Engineer: The target is prephenate dehydrogenase from Alteromonadales.

Target sequence: MLPLLTWRIIMTHEQILLRLKENIQLVYRQSVDADHSIEALRKDDKAKFSAIFGDSTPFTTRSNLFLPYVEELAADLLAVQQASDDKSFEQGLATLVKKIELMFSTLGAFKTNLKA

Starting nanobody, numbered sequentially along the chain: QVQLVESGGGLVQAGGSLRLSCAASGFILSDAGMAWFRRAPGKEREFVAAISRSGGSTYYADSVKGRFTISRDHAKNTVSLQMNSLRPEDTAVYYCAAVVGAEFGGRWEVLPLYWGQGTRVTVSA

Folding the sequences together gives this model.
Amino acid sequence: MLPLLTWRIIMTHEQILLRLKENIQLVYRQSVDADHSIEALRKDDKAKFSAIFGDSTPFTTRSNLFLPYVEELAADLLAVQQASDDKSFEQGLATLVKKIELMFSTLGAFKTNLKA
Amino acid sequence: QVQLVESGGGLVQAGGSLRLSCAASGFILSDAGMAWFRRAPGKEREFVAAISRSGGSTYYADSVKGRFTISRDHAKNTVSLQMNSLRPEDTAVYYCAAVVGAEFGGRWEVLPLYWGQGTRVTVSA
Repeated sequence: MLPLLTWRIIMTHEQILLRLKENIQLVYRQSVDADHSIEALRKDDKAKFSAIFGDSTPFTTRSNLFLPYVEELAADLLAVQQASDDKSFEQGLATLVKKIELMFSTLGAFKTNLKA
Repeated sequence: QVQLVESGGGLVQAGGSLRLSCAASGFILSDAGMAWFRRAPGKEREFVAAISRSGGSTYYADSVKGRFTISRDHAKNTVSLQMNSLRPEDTAVYYCAAVVGAEFGGRWEVLPLYWGQGTRVTVSA
């Protein structure tokens, strides 16, 4: 994933939106796998999960599964696509990138903890 | 590898009916919302219908509401579009898509992630 600053320097809005969609697609695939593991662990009574993210995150969604957060990412991308000016586009972009980065890091940590 | 394969397209007279099918492989339908889009000659791809990941909610473009019905069969891992009361304006290539959907301003908007290759529907006057 390219840094946000690099994207702003070398990419059009359309190119940025395409890269965001590609990243959401990757997050989606990892979230499906993670949610399947969560459901398997709950069925075997091996773990209990509260919400994936606590109160101090950029997400408004509160869920013990990853897929609902991907739905919020999708809503955010659609909102960025519909931004009426550059300021709204850039604020929405910055928030969406932070959410995507948080999803990848959290999914990565989750996967590592399953192997431990 | 995610694959979506549409079938059931063809030539039909106005007022007739047609049922499209979309077979999914490489994922389970319960993991994705599903949608149908269409592209008429010389036009951009437009939304037709969607069904939520849970299967509890369906959504339709105004132009097809009441005439088209989206459904899914989890056992066969397929999604279908029943098209009734067809009009020449429904002539298009129809695409199946795996989507992520969100409630947005009182509407369910979809972000297509994977596309099928399309099936052609021609409605003669």

Analyst: All structures and binding changes here are computed predictions, not lab measurements.

Engineer: Suppose the binder takes the swap A32Y in CDR1. Is that an upgrade for binding?

Analyst: Yes, a predicted upgrade. Alanine only grazes target Y28, whereas tyrosine packs against it, probably because its ring reaches a surface that a methyl group cannot cover. Binder V100 loses its contact with target V70, but the variant still comes out ahead and becomes the reference, the design that the next swap builds on.

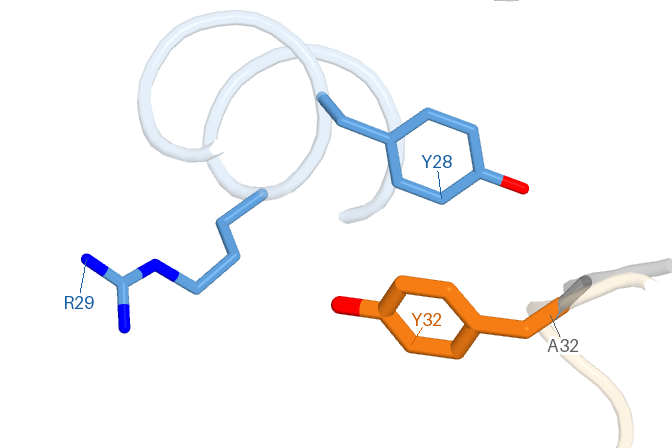
A32Y beside target Y28 and R29, with the old side chain gray, the new one orange and target residues blue. Each close-up shows one of several predicted models, with close polar atoms joined by dashes; only those that persist from model to model count as bonds in the text.

Engineer: Should G101R, in CDR3, be avoided?

Analyst: No, it greatly boosts predicted binding. Glycine hardly meets target E71, while arginine forms a salt bridge with it, and binder V100 regains its packing on target V70. A long, positive side chain seems well suited to this acidic spot on the helix. The reference now carries A32Y/G101R.

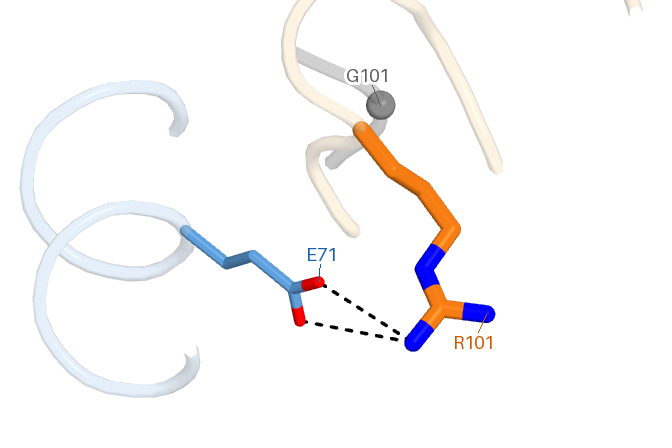
G101R beside target E71.

Engineer: What consequence does E109K, also in CDR3, have?

Analyst: Predicted binding becomes much weaker. Glutamate and lysine both just brush target L78, so the contacts don't explain why this charge reversal costs so much. The reference is unchanged.

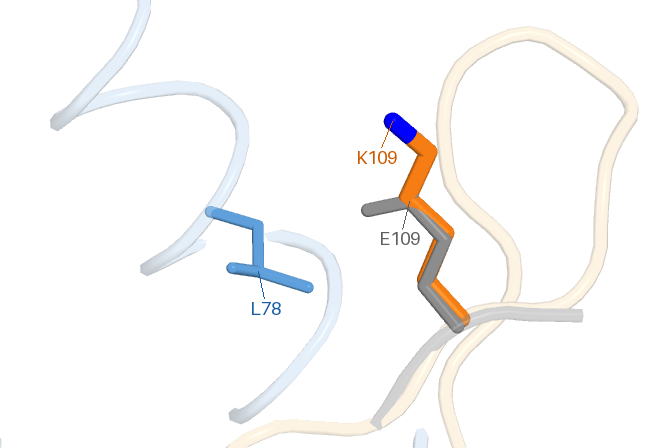
E109K beside target L78.

Engineer: Would P112Q in CDR3 be a gain or a loss?

Analyst: A large predicted loss. Binder P112 makes a backbone hydrogen bond to target K21, and with glutamine the binder has no reliable placement on the target. Glutamine has a backbone carbonyl too, so proline's contribution may be the way its ring restricts the loop's shape. P112 stays.

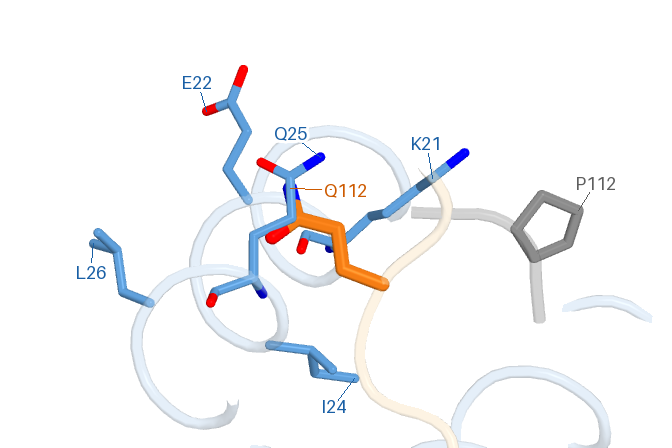
P112Q laid onto the reference pose, near target K21, I24 and Q25.

Engineer: Is D31F, in CDR1, expected to keep, gain or lose binding?

Analyst: It is expected to lose a great deal. Binder D31 hydrogen-bonds through the backbone to target Y28 and rests against target V32. The phenylalanine variant cannot be positioned with confidence. A bulky, nonpolar ring may be a poor fit where a small, polar side chain sits, and the swap is dropped.

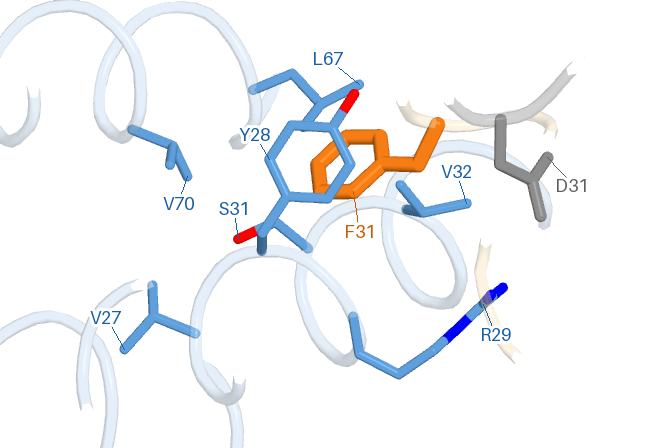
D31F laid onto the reference pose, near target Y28, R29 and V32.

Engineer: Is it true that Y32F/R53D/Y114R, one swap in each CDR, binds more poorly than the reference?

Analyst: Yes, far more poorly in the prediction. In the reference, binder Y32 packs against target Y28, binder R53 skims target Y28 and L67, and binder Y114 leans on target Q25. The variant removes a hydroxyl, reverses a charge and trades a ring for a cation, leaving no dependable pose. This round cannot apportion the blame, and none of the three is kept.

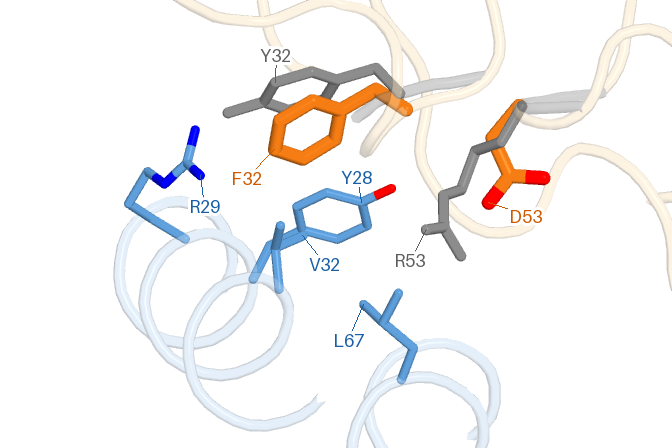
Y32F and R53D laid onto the reference pose, near target Y28, V32 and L67.

Engineer: Suppose L113V goes into CDR3. Is that an upgrade?

Analyst: No, a steep predicted downgrade. Binder L113 makes a backbone hydrogen bond to target Q25 and packs against target Q25 and Y28. With valine, the docking becomes uncertain. Valine is also hydrophobic, but it is shorter and branches next to the backbone, so reach and shape probably matter here. Leucine remains.

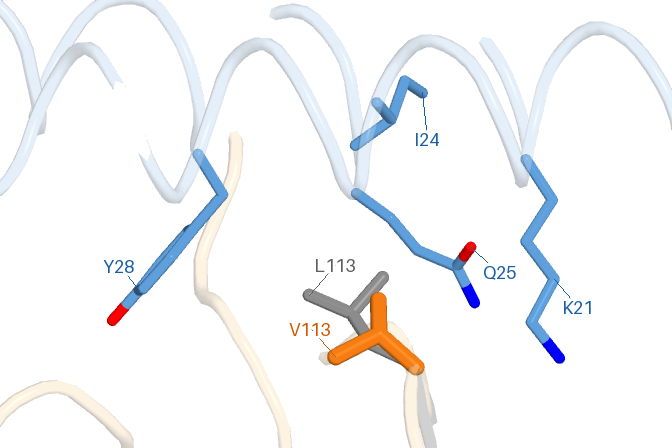
L113V laid onto the reference pose, near target Q25 and Y28.

Engineer: Should Y32Q/V100H/A102K, spanning CDR1 and CDR3, be avoided?

Analyst: Yes, predicted binding drops sharply. Binder Y32 covers target Y28, binder V100 nestles among target Y28, V70, E71 and A74, and binder A102 lies against target A74 and A75. No trustworthy pose emerges for the variant. Polar or charged groups plausibly disrupt this close packing, though no single swap can be held responsible. The reference stands.

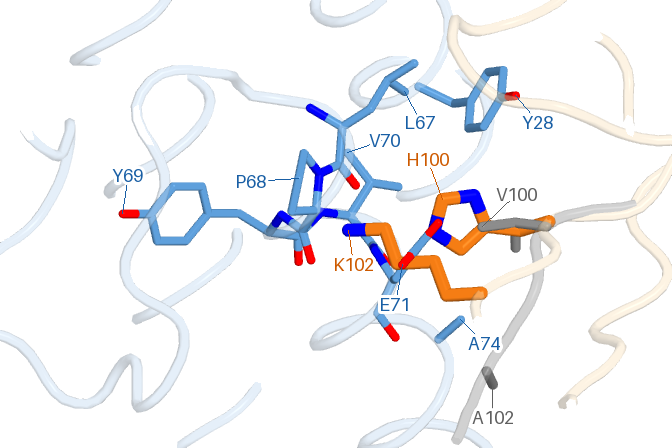
V100H and A102K laid onto the reference pose, near target Y28, V70, E71 and A74.

Engineer: What does R101N in CDR3 do to binding?

Analyst: Predicted binding becomes weaker. The salt bridge to target E71 gives way to a glancing contact, and binder V100 no longer packs against target V70. Asparagine is polar but short and neutral, so it likely lacks both the reach and the charge to replace arginine. R101 is retained.

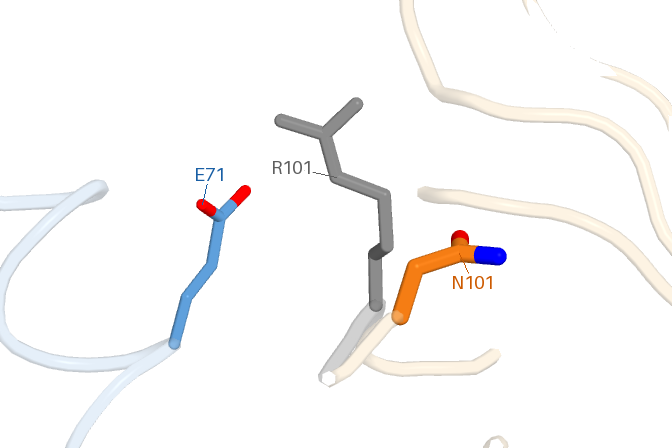
R101N beside target E71.

Engineer: Would R101H at the same position be a gain or a loss?

Analyst: A large predicted loss. Histidine scarcely reaches target E71, and again the salt bridge and binder V100's contact with target V70 disappear. Histidine is mostly uncharged near neutral pH, which fits the preference for arginine over glycine and asparagine. The contacts don't show why this loss exceeds asparagine's. Arginine stays.

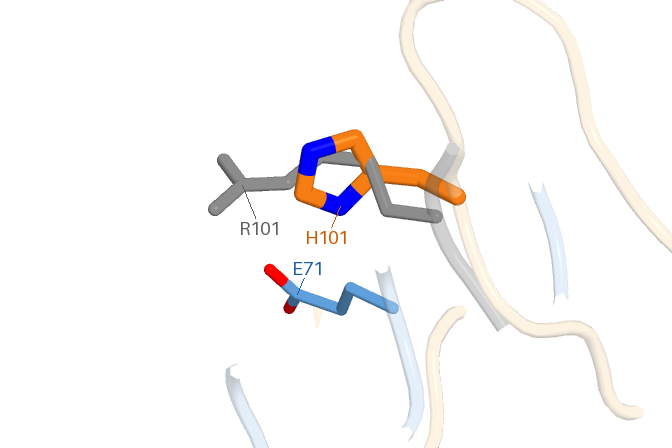
R101H beside target E71.

Engineer: Is R53Y, in CDR2, expected to keep, gain or lose binding?

Analyst: It is expected to lose heavily. Binder R53 has only light contact with target Y28 and L67 in the reference, yet the tyrosine variant has no clear placement. Those contacts don't account for the loss. R53 does form a salt bridge with target E71 in the starting design, so its charge may still help nearby. It is kept.

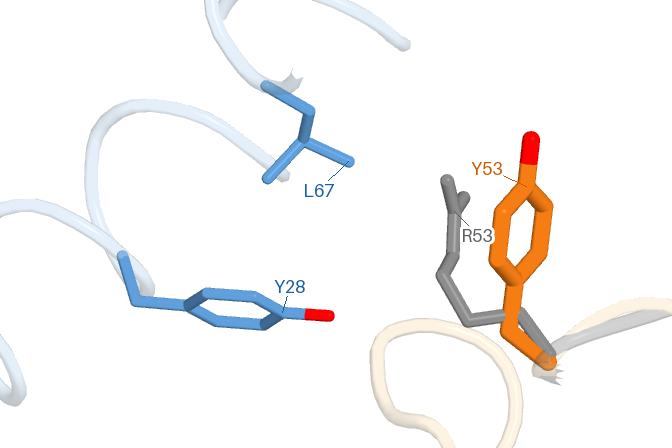
R53Y laid onto the reference pose, near target Y28 and L67.

Engineer: Is it true that G33A/E103R/E109K, across CDR1 and CDR3, binds more poorly than the reference?

Analyst: No, it is predicted to bind far more strongly. Before and after, binder position 33 only grazes target Y28, and binder position 103 only grazes target A75. Binder K109 brushes target Q82 as well as L78, while binder R101 adds packing against target E71 to its salt bridge.

These small changes don't fully explain the gain. Alanine may stiffen CDR1, and two charge reversals may shift how CDR3 sits. E109K alone fares much worse, so its effect either depends on its partners or is outweighed by them. All three enter the reference together.

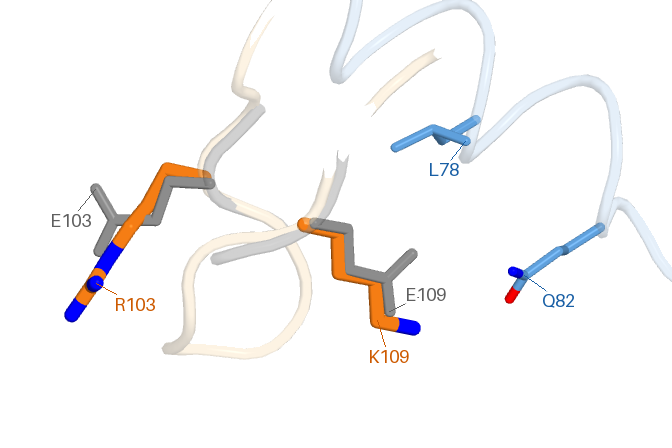
E109K and E103R near target L78 and Q82.

Engineer: Suppose V100W goes into CDR3 of this new reference. Is that an upgrade?

Analyst: No, a major predicted downgrade. Binder V100 sits against target Y28, E71 and A74, touching both helical stretches of the site. With tryptophan, the binder's position is unresolved. The double ring is probably too large for the space that valine fills, and V100 stays.

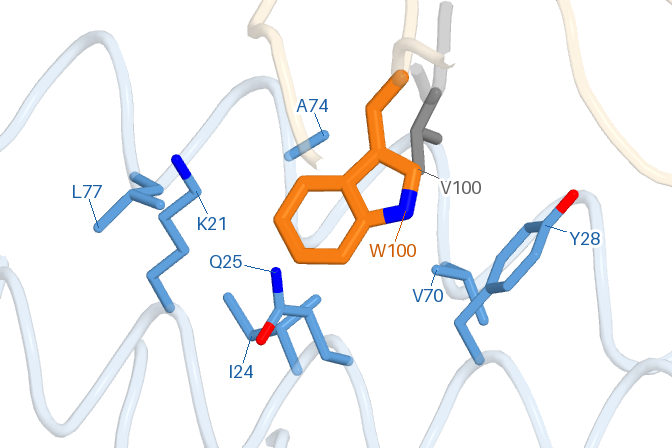
V100W near target Y28, V70 and A74.

Engineer: Should L111F, further along CDR3, be avoided?

Analyst: Not necessarily; it is predicted to be about neutral. Leucine packs against target A74 and L77. Phenylalanine keeps both and adds target K21 and L78, but binder V100 loses its contact with target A74. The gains and the loss may offset each other, so touching more of the target need not improve a design. The reference keeps L111.

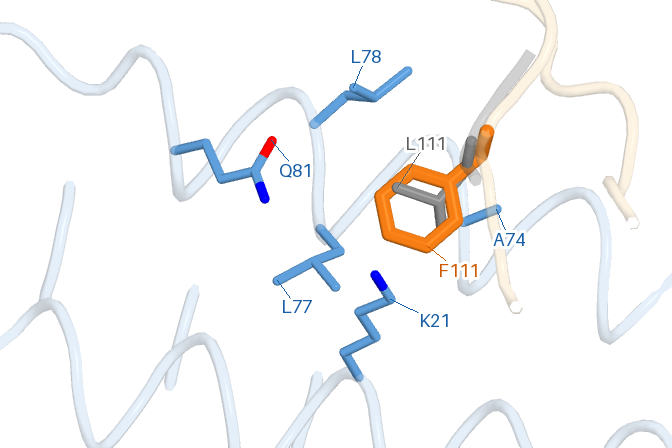
L111F near target K21, A74, L77 and L78.

Engineer: What consequence does F27M/V100W/Y114T, in CDR1 and CDR3, have?

Analyst: Predicted binding becomes much weaker. Binder F27 has no consistent target contact, binder V100 packs against target Y28, E71 and A74, and binder Y114 rests on target Q25. The variant yields no convincing pose. V100W is very damaging alone and could suffice to explain this, which leaves the other two effects unknown. None is carried forward.

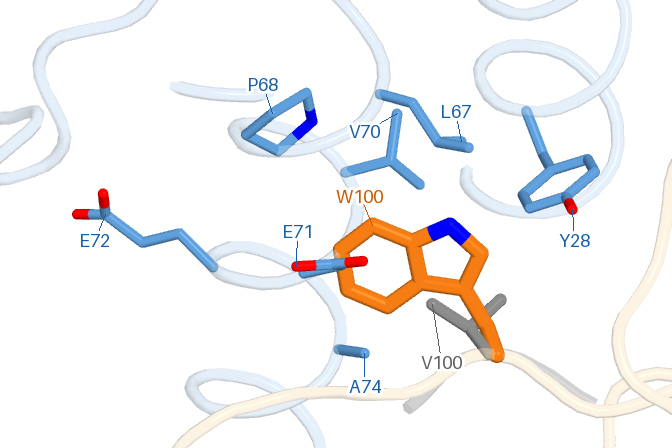
V100W laid onto the reference pose, near target Y28, E71 and A74.

Engineer: Would Y114V alone, at the end of CDR3, be a gain or a loss?

Analyst: A large predicted loss. Tyrosine lies against target Q25, whereas valine hardly reaches it. A broad ring can cover a glutamine side chain in a way that a short, branched group probably cannot. Y114 remains.

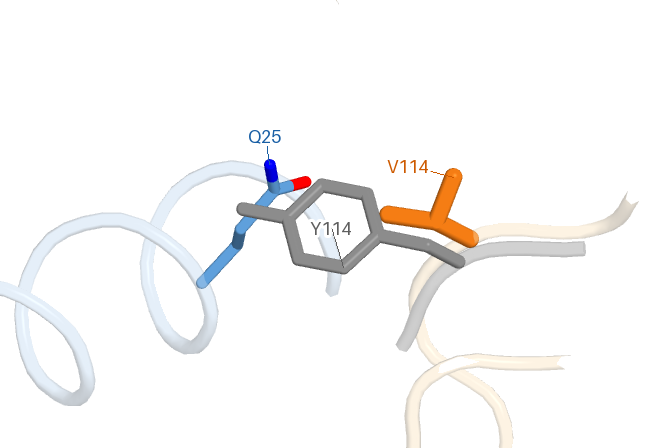
Y114V beside target Q25.

Engineer: Is F104R, in CDR3, expected to keep, gain or lose binding?

Analyst: It is expected to keep about the same binding. Phenylalanine packs against target L78, A79 and Q82, while arginine merely skims target A75 and A79. Binder R101 also loses its salt bridge with target E71. The contacts don't explain why these losses are tolerated, which cautions against treating that bridge as indispensable. The reference keeps F104.

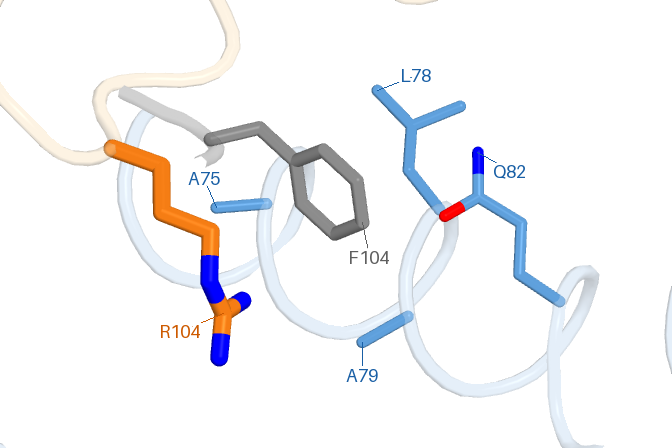
F104R near target A75, L78, A79 and Q82.

Engineer: Is it true that L113N, in CDR3, binds more poorly than the reference?

Analyst: Yes, predicted binding is far poorer. Leucine supplies packing against target Q25 and Y28, plus the backbone hydrogen bond to Q25, and the asparagine variant cannot be placed reliably. Together with the valine result, this suggests a need for both leucine's shape and its nonpolar surface. The swap is dropped.

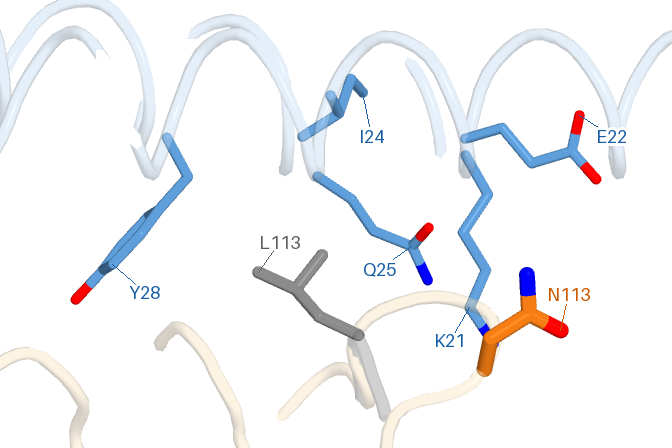
L113N laid onto the reference pose, near target Q25 and Y28.

Engineer: Which variant ranks highest overall?

Analyst: The one carrying A32Y/G33A/G101R/E103R/E109K. Its predicted binding is far better than the starting design's, and its interface is modelled with confidence.

Final sequence: QVQLVESGGGLVQAGGSLRLSCAASGFILSDYAMAWFRRAPGKEREFVAAISRSGGSTYYADSVKGRFTISRDHAKNTVSLQMNSLRPEDTAVYYCAAVVRARFGGRWKVLPLYWGQGTRVTVSA

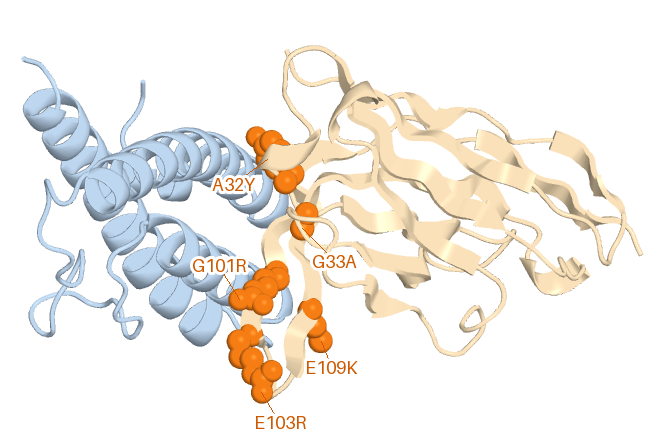
The whole final complex, with the target pale blue, the binder pale orange and side chains that differ from the start as orange spheres.

Engineer: What does this target want from a binder?

Analyst: The predictions favor close packing across two helical stretches. Around target Q25 and Y28, they favor tyrosine at binder positions 32 and 114 and leucine at 113. Binder P112 and L113 provide backbone hydrogen bonds to target K21 and Q25. Binder D31 adds another to target Y28 and, in the final design, a salt bridge to target R29.

On the other stretch, they favor a compact binder V100 reaching across to target Y28, and a long, positive binder R101 facing target E71. Binder A102 lies against target A74 and A75, though it is never varied alone. Binder R53 is best retained despite its light contacts, and G33A/E103R/E109K is supported only as a set. There is some freedom at binder position 111, which accepts phenylalanine, and at 104, which accepts arginine.

In the binder, the predictions disfavor bulky rings at 31 and 100, shorter side chains at 101, 113 and 114, glutamine in place of P112, tyrosine in place of R53, and E109K on its own.